Changing a nanobody's interface with a Pseudomonas DUF1652 protein

The target, a DUF1652 domain-containing protein from Pseudomonas: MFLSALELRNIIESSFLPKRCQCTLTPELSMTIKVYSDRETDHLDLIKTGIDAKHLNGCREINELITELREDMQKRADVQPLHPDRKAL

The starting nanobody (VHH): QVQLQESGGGLVQAGGSLRLSCAASGSLSSLSELGWYRQAPGKLRELVAAITRSGSAAYADSVKGRFTISRDNAKNTVYLQMNSLKAEDTAVYYCNAELRTPDPTNQYWGQGTQVTVSS

Computed backbone of the complex, before any changes:
């Protein structure tokens, strides 16, 4: 790993601004990324977990991860409009 | 400092239920995020459920509708209710707590409790 855990977290978390993003690393360098809604307090737009941070060795790998996460978030947003039951009652 | 201790693991048949508890030394009200992770043999540890200070809960897709995370600040305890258990839920389950402070990251992990689901 070319970056410290703190540096890696900062890069990832800042990539989703203005949305709040929390990056958690386990002792085994398994990473979980939570991206929160900027429209609903404490609601998650995306969870990605079980990410092997040992293979995040440089800018290319990190940028590929961020691109994948943004794509996943867009796919979830396209499906999430079918959640009318949050306010149906 | 916060210390976390899990309990409630064990052997259970598929389709059964189990409730995990995580007792914290210190106040849970200062923690921004609480969660349960699991690690199956040969796999990386992964998030199962998380609950925010405000009580909003989020779940991994594999457990949605079957697991419920909750917190009881009066007892300094976080729970994971696991229903409709499957063999693939077999893992060591870890309690996790995270502080949101300007300090270097403060994450706390429990020792883990084994859950084994027999088919």
């Amino acid at each position: 790993m070319f970056l410290s855990a703190l540096e890696l977290r900062n890069i990832i978390e800042s990539s989703f601004l203005p949305k709040r993003c929390q990056c958690t690393l386990t002792p085994e360098l398994s990473m979980t990324i939570k991206v929160y809604s900027d429209r609903e307090t404490d609601h998650l737009d995306l969870i990605k977990t079980g990410i092997d941070a040992k293979h995040l060795n440089g800018c290319r790998e990190i940028n590929e991860l961020i691109t994948e996460l943004r794509e996943d978030m867009q796919k979830r947003a396209d499906v999430q409009p079918l959640h009318p039951d949050r306010k149906a009652l | 400092q916060v210390q976390l201790q899990e309990s409630g693991g064990g052997l259970v048949q598929a389709g059964g239920s189990l409730r995990l508890s995580c007792a914290a030394s210190g106040s849970l009200s200062s923690l921004s995020e609480l969660g349960w992770y699991r690690q199956a043999p040969g796999k990386l540890r992964e998030l199962v459920a998380a609950i925010t200070r405000s009580g909003s809960a989020a779940y991994a897709d594999s457990v949605k509708g079957r697991f419920t995370i909750s917190r009881d600040n009066a007892k300094n305890t976080v729970y994971l209710q696991m229903n409709s258990l499957k063999a693939e839920d077999t893992a060591v389950y870890y309690c996790n707590a995270e502080l949101r402070t300007p300090d270097p990251t403060n994450q706390y992990w429990g020792q883990g409790t084994q859950v084994t689901v027999s088919s």

The site is a face of target strands with adjoining loops. The nanobody's framework residues Y37, L44, R45, E46, L47 and W109 lie against target residues including T24, T26, S30, T32, I47 and T49. CDR1 reaches the target's R20, K34 and Y36, CDR2 meets the loop carrying D42 and L44, and CDR3 touches R20, Q22 and T24. Numbering is sequential along each chain, not by an antibody scheme.

All structures and binding outcomes here are computed, not measured. Each trial changes nanobody residues in the template, the best design so far, and is compared with it.

Trial 1. R100F changes a CDR3 arginine that rests against the target's R20, close to a like charge. The predicted effect is neutral. The phenylalanine still lies against R20, so relieving the apparent repulsion seems to be worth little.

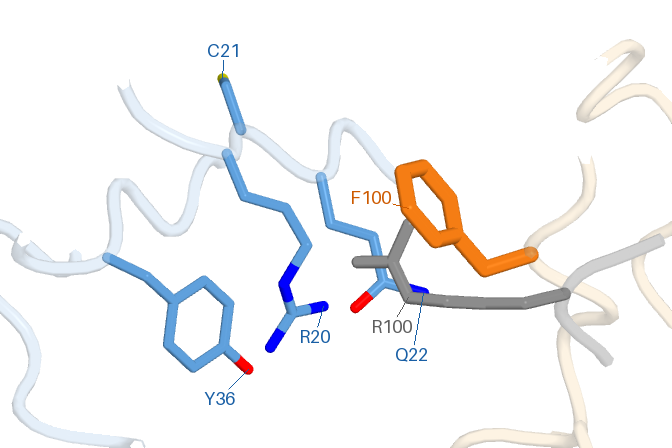
R100F near target R20, Q22 and Y36, with the old side chain gray, the new one orange and target residues blue. Each close-up shows one of several predicted models, with close polar atoms joined by dashes; the text follows the consensus of the predictions, so the two can differ.

Trial 2. S56T, at a CDR2 serine touching the target's D42, is paired with R100F beside target R20. The modelled interaction stays about the same. T56 keeps the contact with D42, while F100 only grazes R20, and neither gains a partner.

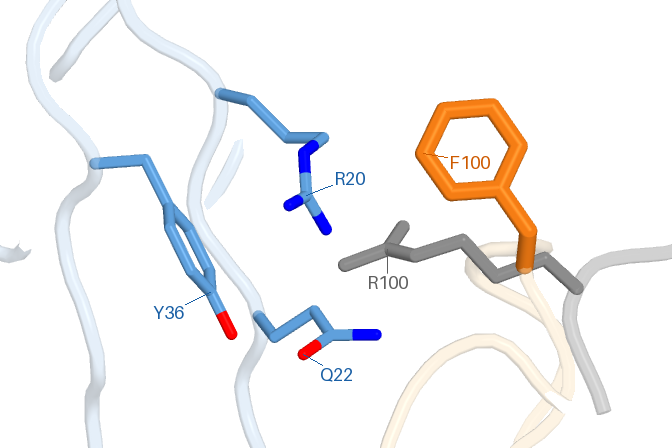
R100F with target R20, Q22 and Y36.

Trial 3. E33D shortens a CDR1 glutamate that forms salt bridges with target R20 and K34 and a hydrogen bond to Y36, while R100G removes the side chain lying against R20. Together they leave predicted binding level. D33 keeps K34 and Y36, but loses R20 and sits near the negative D42. G100 brushes Q22, and the nanobody's S32 gains a hydrogen bond to R20. Gains and losses may balance.

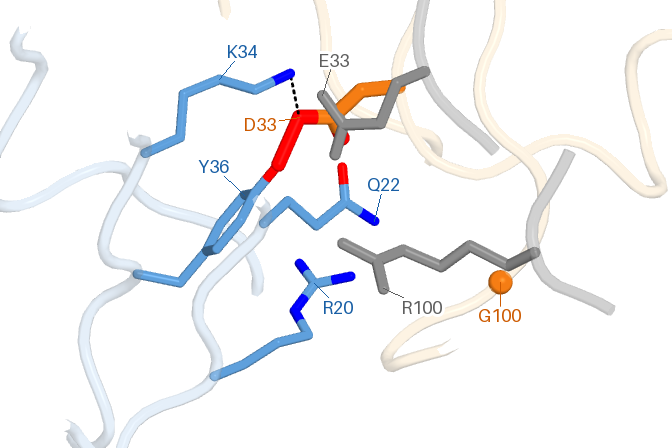
E33D and R100G with target R20, Q22, K34 and Y36.

Trial 4. S56T comes alone, at the serine beside target D42. Its predicted effect is negligible. Threonine makes the same contact, and its extra methyl group apparently adds nothing useful.

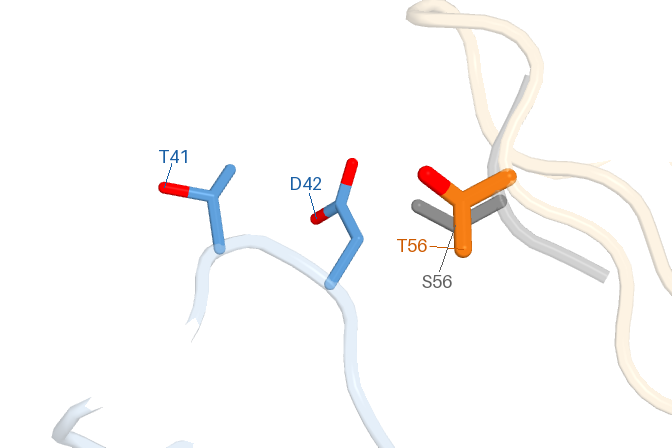
S56T with target T41 and D42.

Trial 5. S56A removes the hydroxyl from that same neighbor of D42. The modelled interaction holds steady. Alanine still touches D42, suggesting that several small side chains serve equally well here.

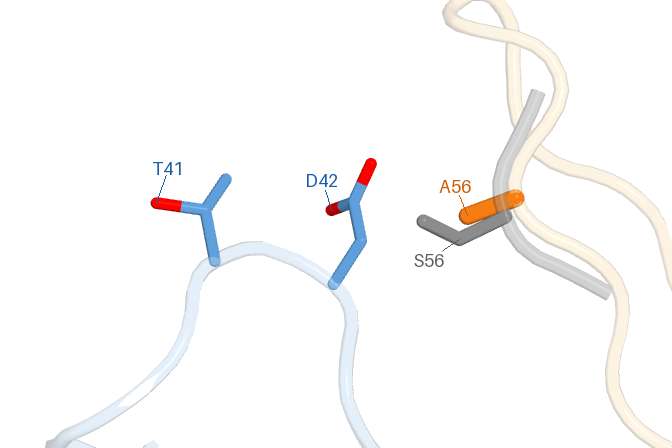
S56A with target T41 and D42.

Trial 6. E98L replaces a CDR3 glutamate hydrogen-bonded to target Q22 and T24, and Q107E changes a CDR3 glutamine resting on T24. The modelled interaction gets weaker. E107 gains a hydrogen bond to T24, but L98 hardly reaches Q22 and K34. Leucine probably suits this polar surface poorly, although the pair cannot tell us which change is responsible.

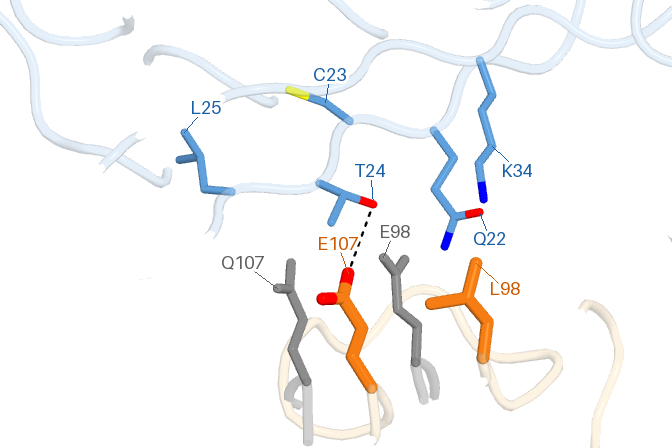
E98L and Q107E with target Q22, T24 and K34.

Trial 7. S54T alters a CDR2 serine that hydrogen-bonds to the target's D42. No clear predicted effect follows. Threonine also has a hydroxyl and keeps the bond, which likely explains the tie.

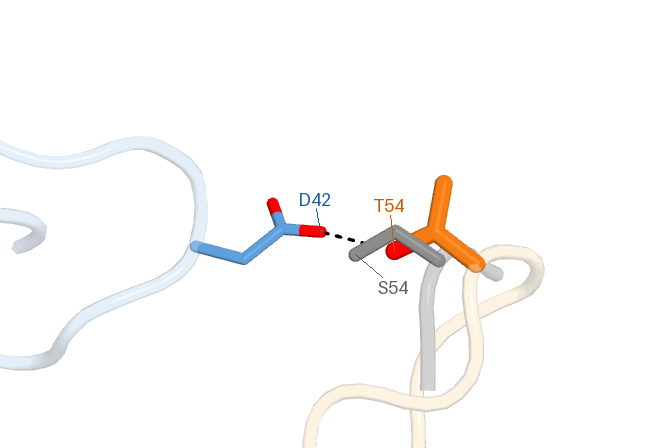
S54T with target D42.

Trial 8. E33Y puts an aromatic ring in place of the glutamate engaging target R20, K34 and Y36. The predicted effect is negative. The complex cannot be placed reliably, so the tyrosine's contacts are unknown. Losing a negative charge beside basic residues is a plausible cause, as is the added bulk.

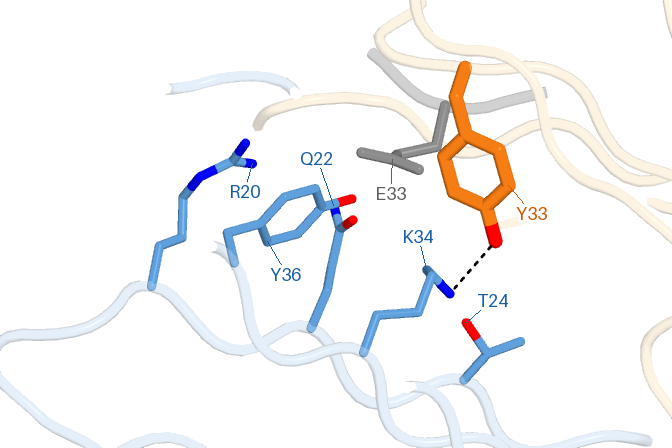
E33Y with target R20, K34 and Y36.

Trial 9. T105V changes a CDR3 threonine with no lasting target contact. Predicted binding is essentially unchanged. Valine, similar in shape but nonpolar, only skims the target's R9, probably too lightly to matter.

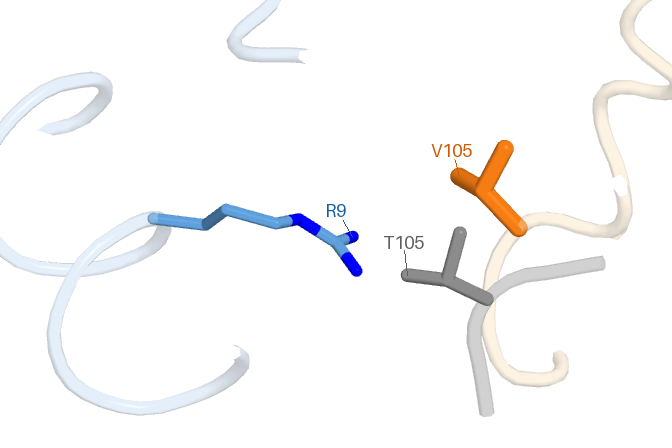
T105V with target R9.

Trial 10. S54H offers a larger side chain where serine hydrogen-bonds to target D42. The modelled interaction is much as before. Histidine makes the bond too, apparently exchanging one donor for an equivalent one.

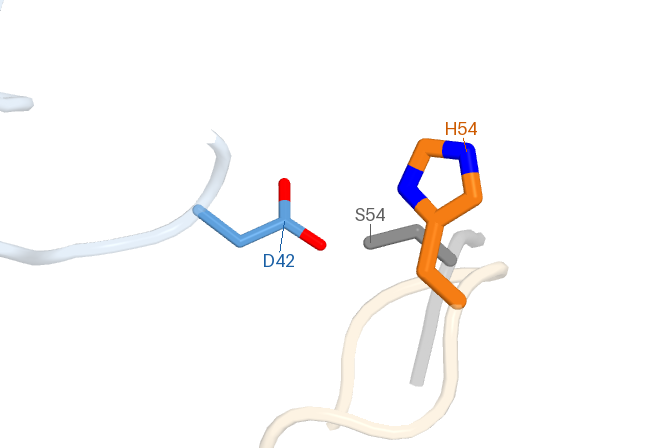
S54H with target D42.

Trial 11. L99R changes a CDR3 leucine without a stable target contact, and R100H replaces the arginine against target R20. The predicted effect is neutral. R99 finds no regular partner and H100 stays against R20. The nanobody shifts and its P104 meets the target's L6, to no evident net benefit.

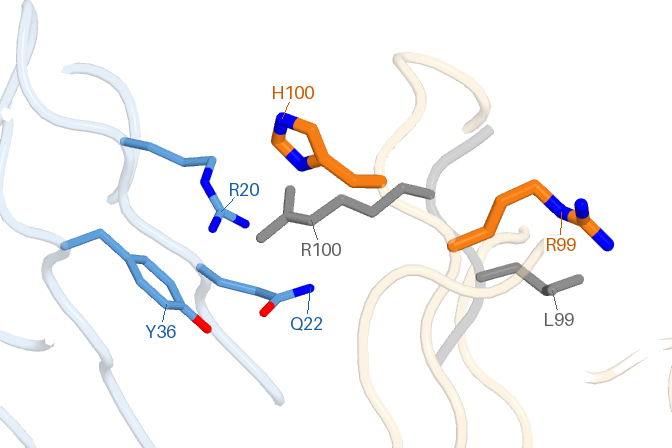
L99R and R100H with target R20, Q22 and Y36.

Trial 12. S54K swaps the serine bonded to target D42 for a positive side chain. The modelled interaction gets neither stronger nor weaker. Lysine scarcely touches D42, while the nanobody's P104 again meets target L6. An opposite charge nearby evidently does not guarantee a salt bridge.

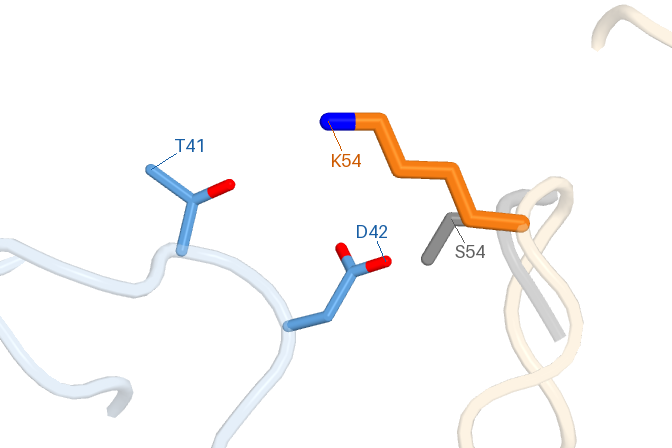
S54K with target T41 and D42.

Trial 13. E33N neutralizes the glutamate that engages target R20, K34 and Y36, and S54D replaces the serine bonded to D42. This time the modelled interaction gets weaker. N33 hydrogen-bonds to Q22 and Y36 but forms no salt bridge, and D54 brings a negative charge close to D42. Lost attraction, new repulsion or both could be to blame.

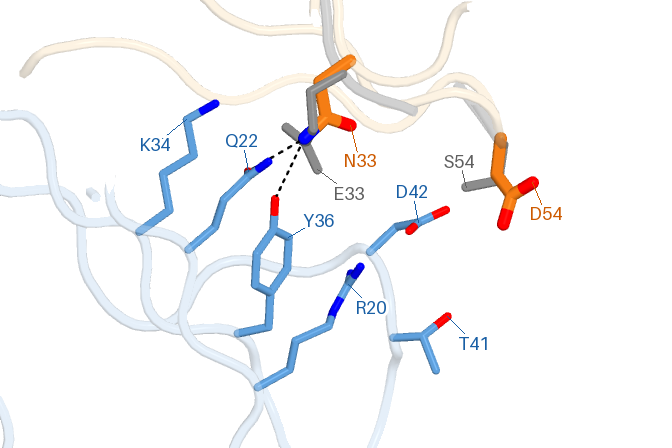
E33N and S54D with target R20, Q22, K34, Y36 and D42.

Trial 14. R100F, at the arginine beside target R20, is combined with T105I, at a threonine lacking a lasting contact. Predicted binding stays level. Neither new side chain settles on the target, so the added hydrophobic surface seems to go unused.

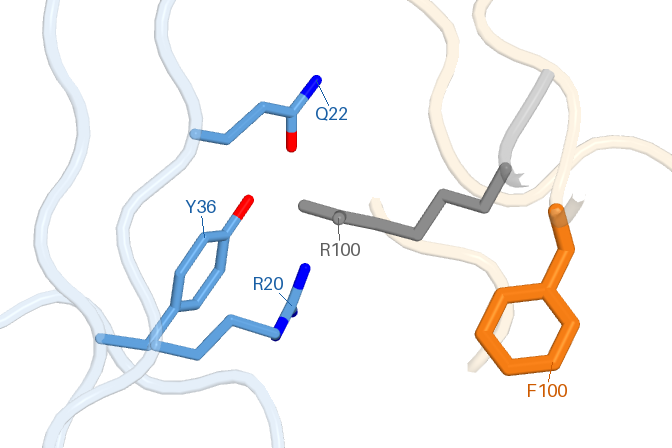
R100F with target R20, Q22 and Y36.

Trial 15. T101N and P104G change CDR3 residues that have no consistent contact with the target. The predicted effect is positive, and this design becomes the first new template. Neither new residue holds onto the target. Elsewhere, the nanobody's A58 gains contact with target I47, and its E98 loses the hydrogen bond to T24. These contacts do not explain the gain. Replacing rigid proline with flexible glycine might let the loop settle differently, but neither change is tested alone.

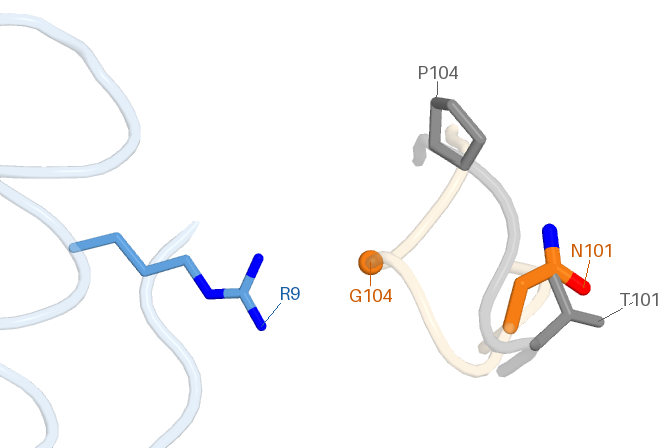
T101N and P104G near target R9, with the old binder laid onto the new pose.

Trial 16. A58E lengthens a CDR2 alanine that lies against the target's L44 and I47. The modelled interaction gets stronger, and the change joins N101 and G104 in the template. E58 lies along K34, Y36 and L44, making a salt bridge with K34 and a hydrogen bond to Y36. It likely helps because its stem keeps the nonpolar contact while its carboxylate reaches partners that alanine cannot. Other nanobody residues adjust: E33 loses its bond to Y36 and its close fit against K34, L47 leaves I47, Y37 meets T26, and S56 hydrogen-bonds to D42.

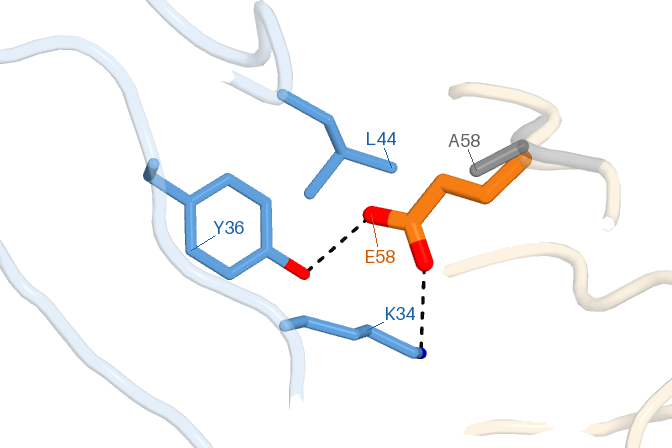
A58E with target K34, Y36 and L44, with the old binder laid onto the new pose.

Trial 17. S54R replaces a serine that, in this template, makes only glancing contact with target D42. The predicted effect is positive, and the change is kept. R54 forms a salt bridge with D42, while the nanobody's S56 gives up its hydrogen bond there. Charge alone is an incomplete explanation, since lysine brought no predicted gain. Arginine's broad guanidinium group may meet the carboxylate more readily, but lysine was tried on an earlier template, so the setting may also matter.

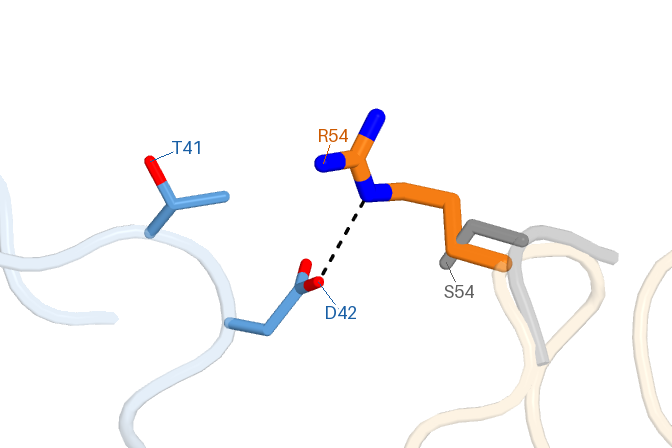
S54R with target T41 and D42.

The best design overall carries S54R, A58E, T101N and P104G. Its interface is modelled with confidence, and its predicted binding is far stronger than that of the starting nanobody.

Final sequence: QVQLQESGGGLVQAGGSLRLSCAASGSLSSLSELGWYRQAPGKLRELVAAITRRGSAEYADSVKGRFTISRDNAKNTVYLQMNSLKAEDTAVYYCNAELRNPDGTNQYWGQGTQVTVSS

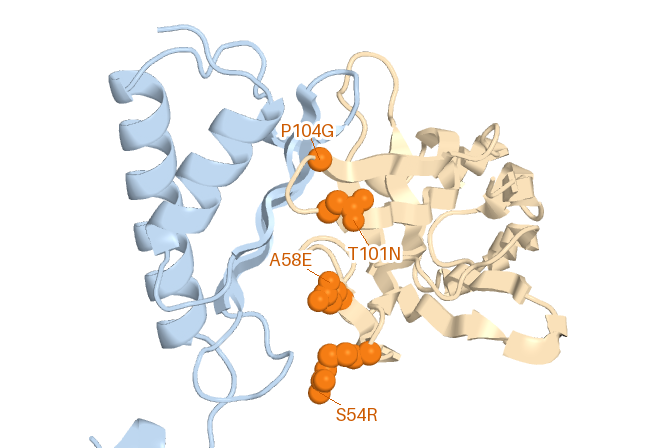
The final complex, with the target pale blue, the nanobody pale orange and side chains that differ from the start as orange spheres.

The predictions favor matching the target's charges with side chains that actually reach them. Target K34 suits acidic partners at nanobody positions 33 and 58, with glutamate at 58 also engaging Y36 and L44. Target D42 favors arginine at 54, next to a small residue at 56.

The unchanged framework supplies much of the remaining modelled interface. Its Y37 and W109 cover target T26, L47 lies on T32 and T49, and L44 rests on S30 and D52, while R45 and D61 pair with target E28 and R76. In CDR3, the predictions favor N101 and G104 as a pair, with a polar E98 bonding to T24. In the final model, the nanobody's N101 and T105 hydrogen-bond to target R9, and its R100 forms a salt bridge with target E13, although R100 was replaceable in the starting design.

The predictions argue against tyrosine at 33. Less firmly, because these changes came in pairs, they discourage asparagine at 33 with aspartate at 54, and leucine at 98 with glutamate at 107. Extra hydrophobic side chains at 100 or 105 bring no predicted gain.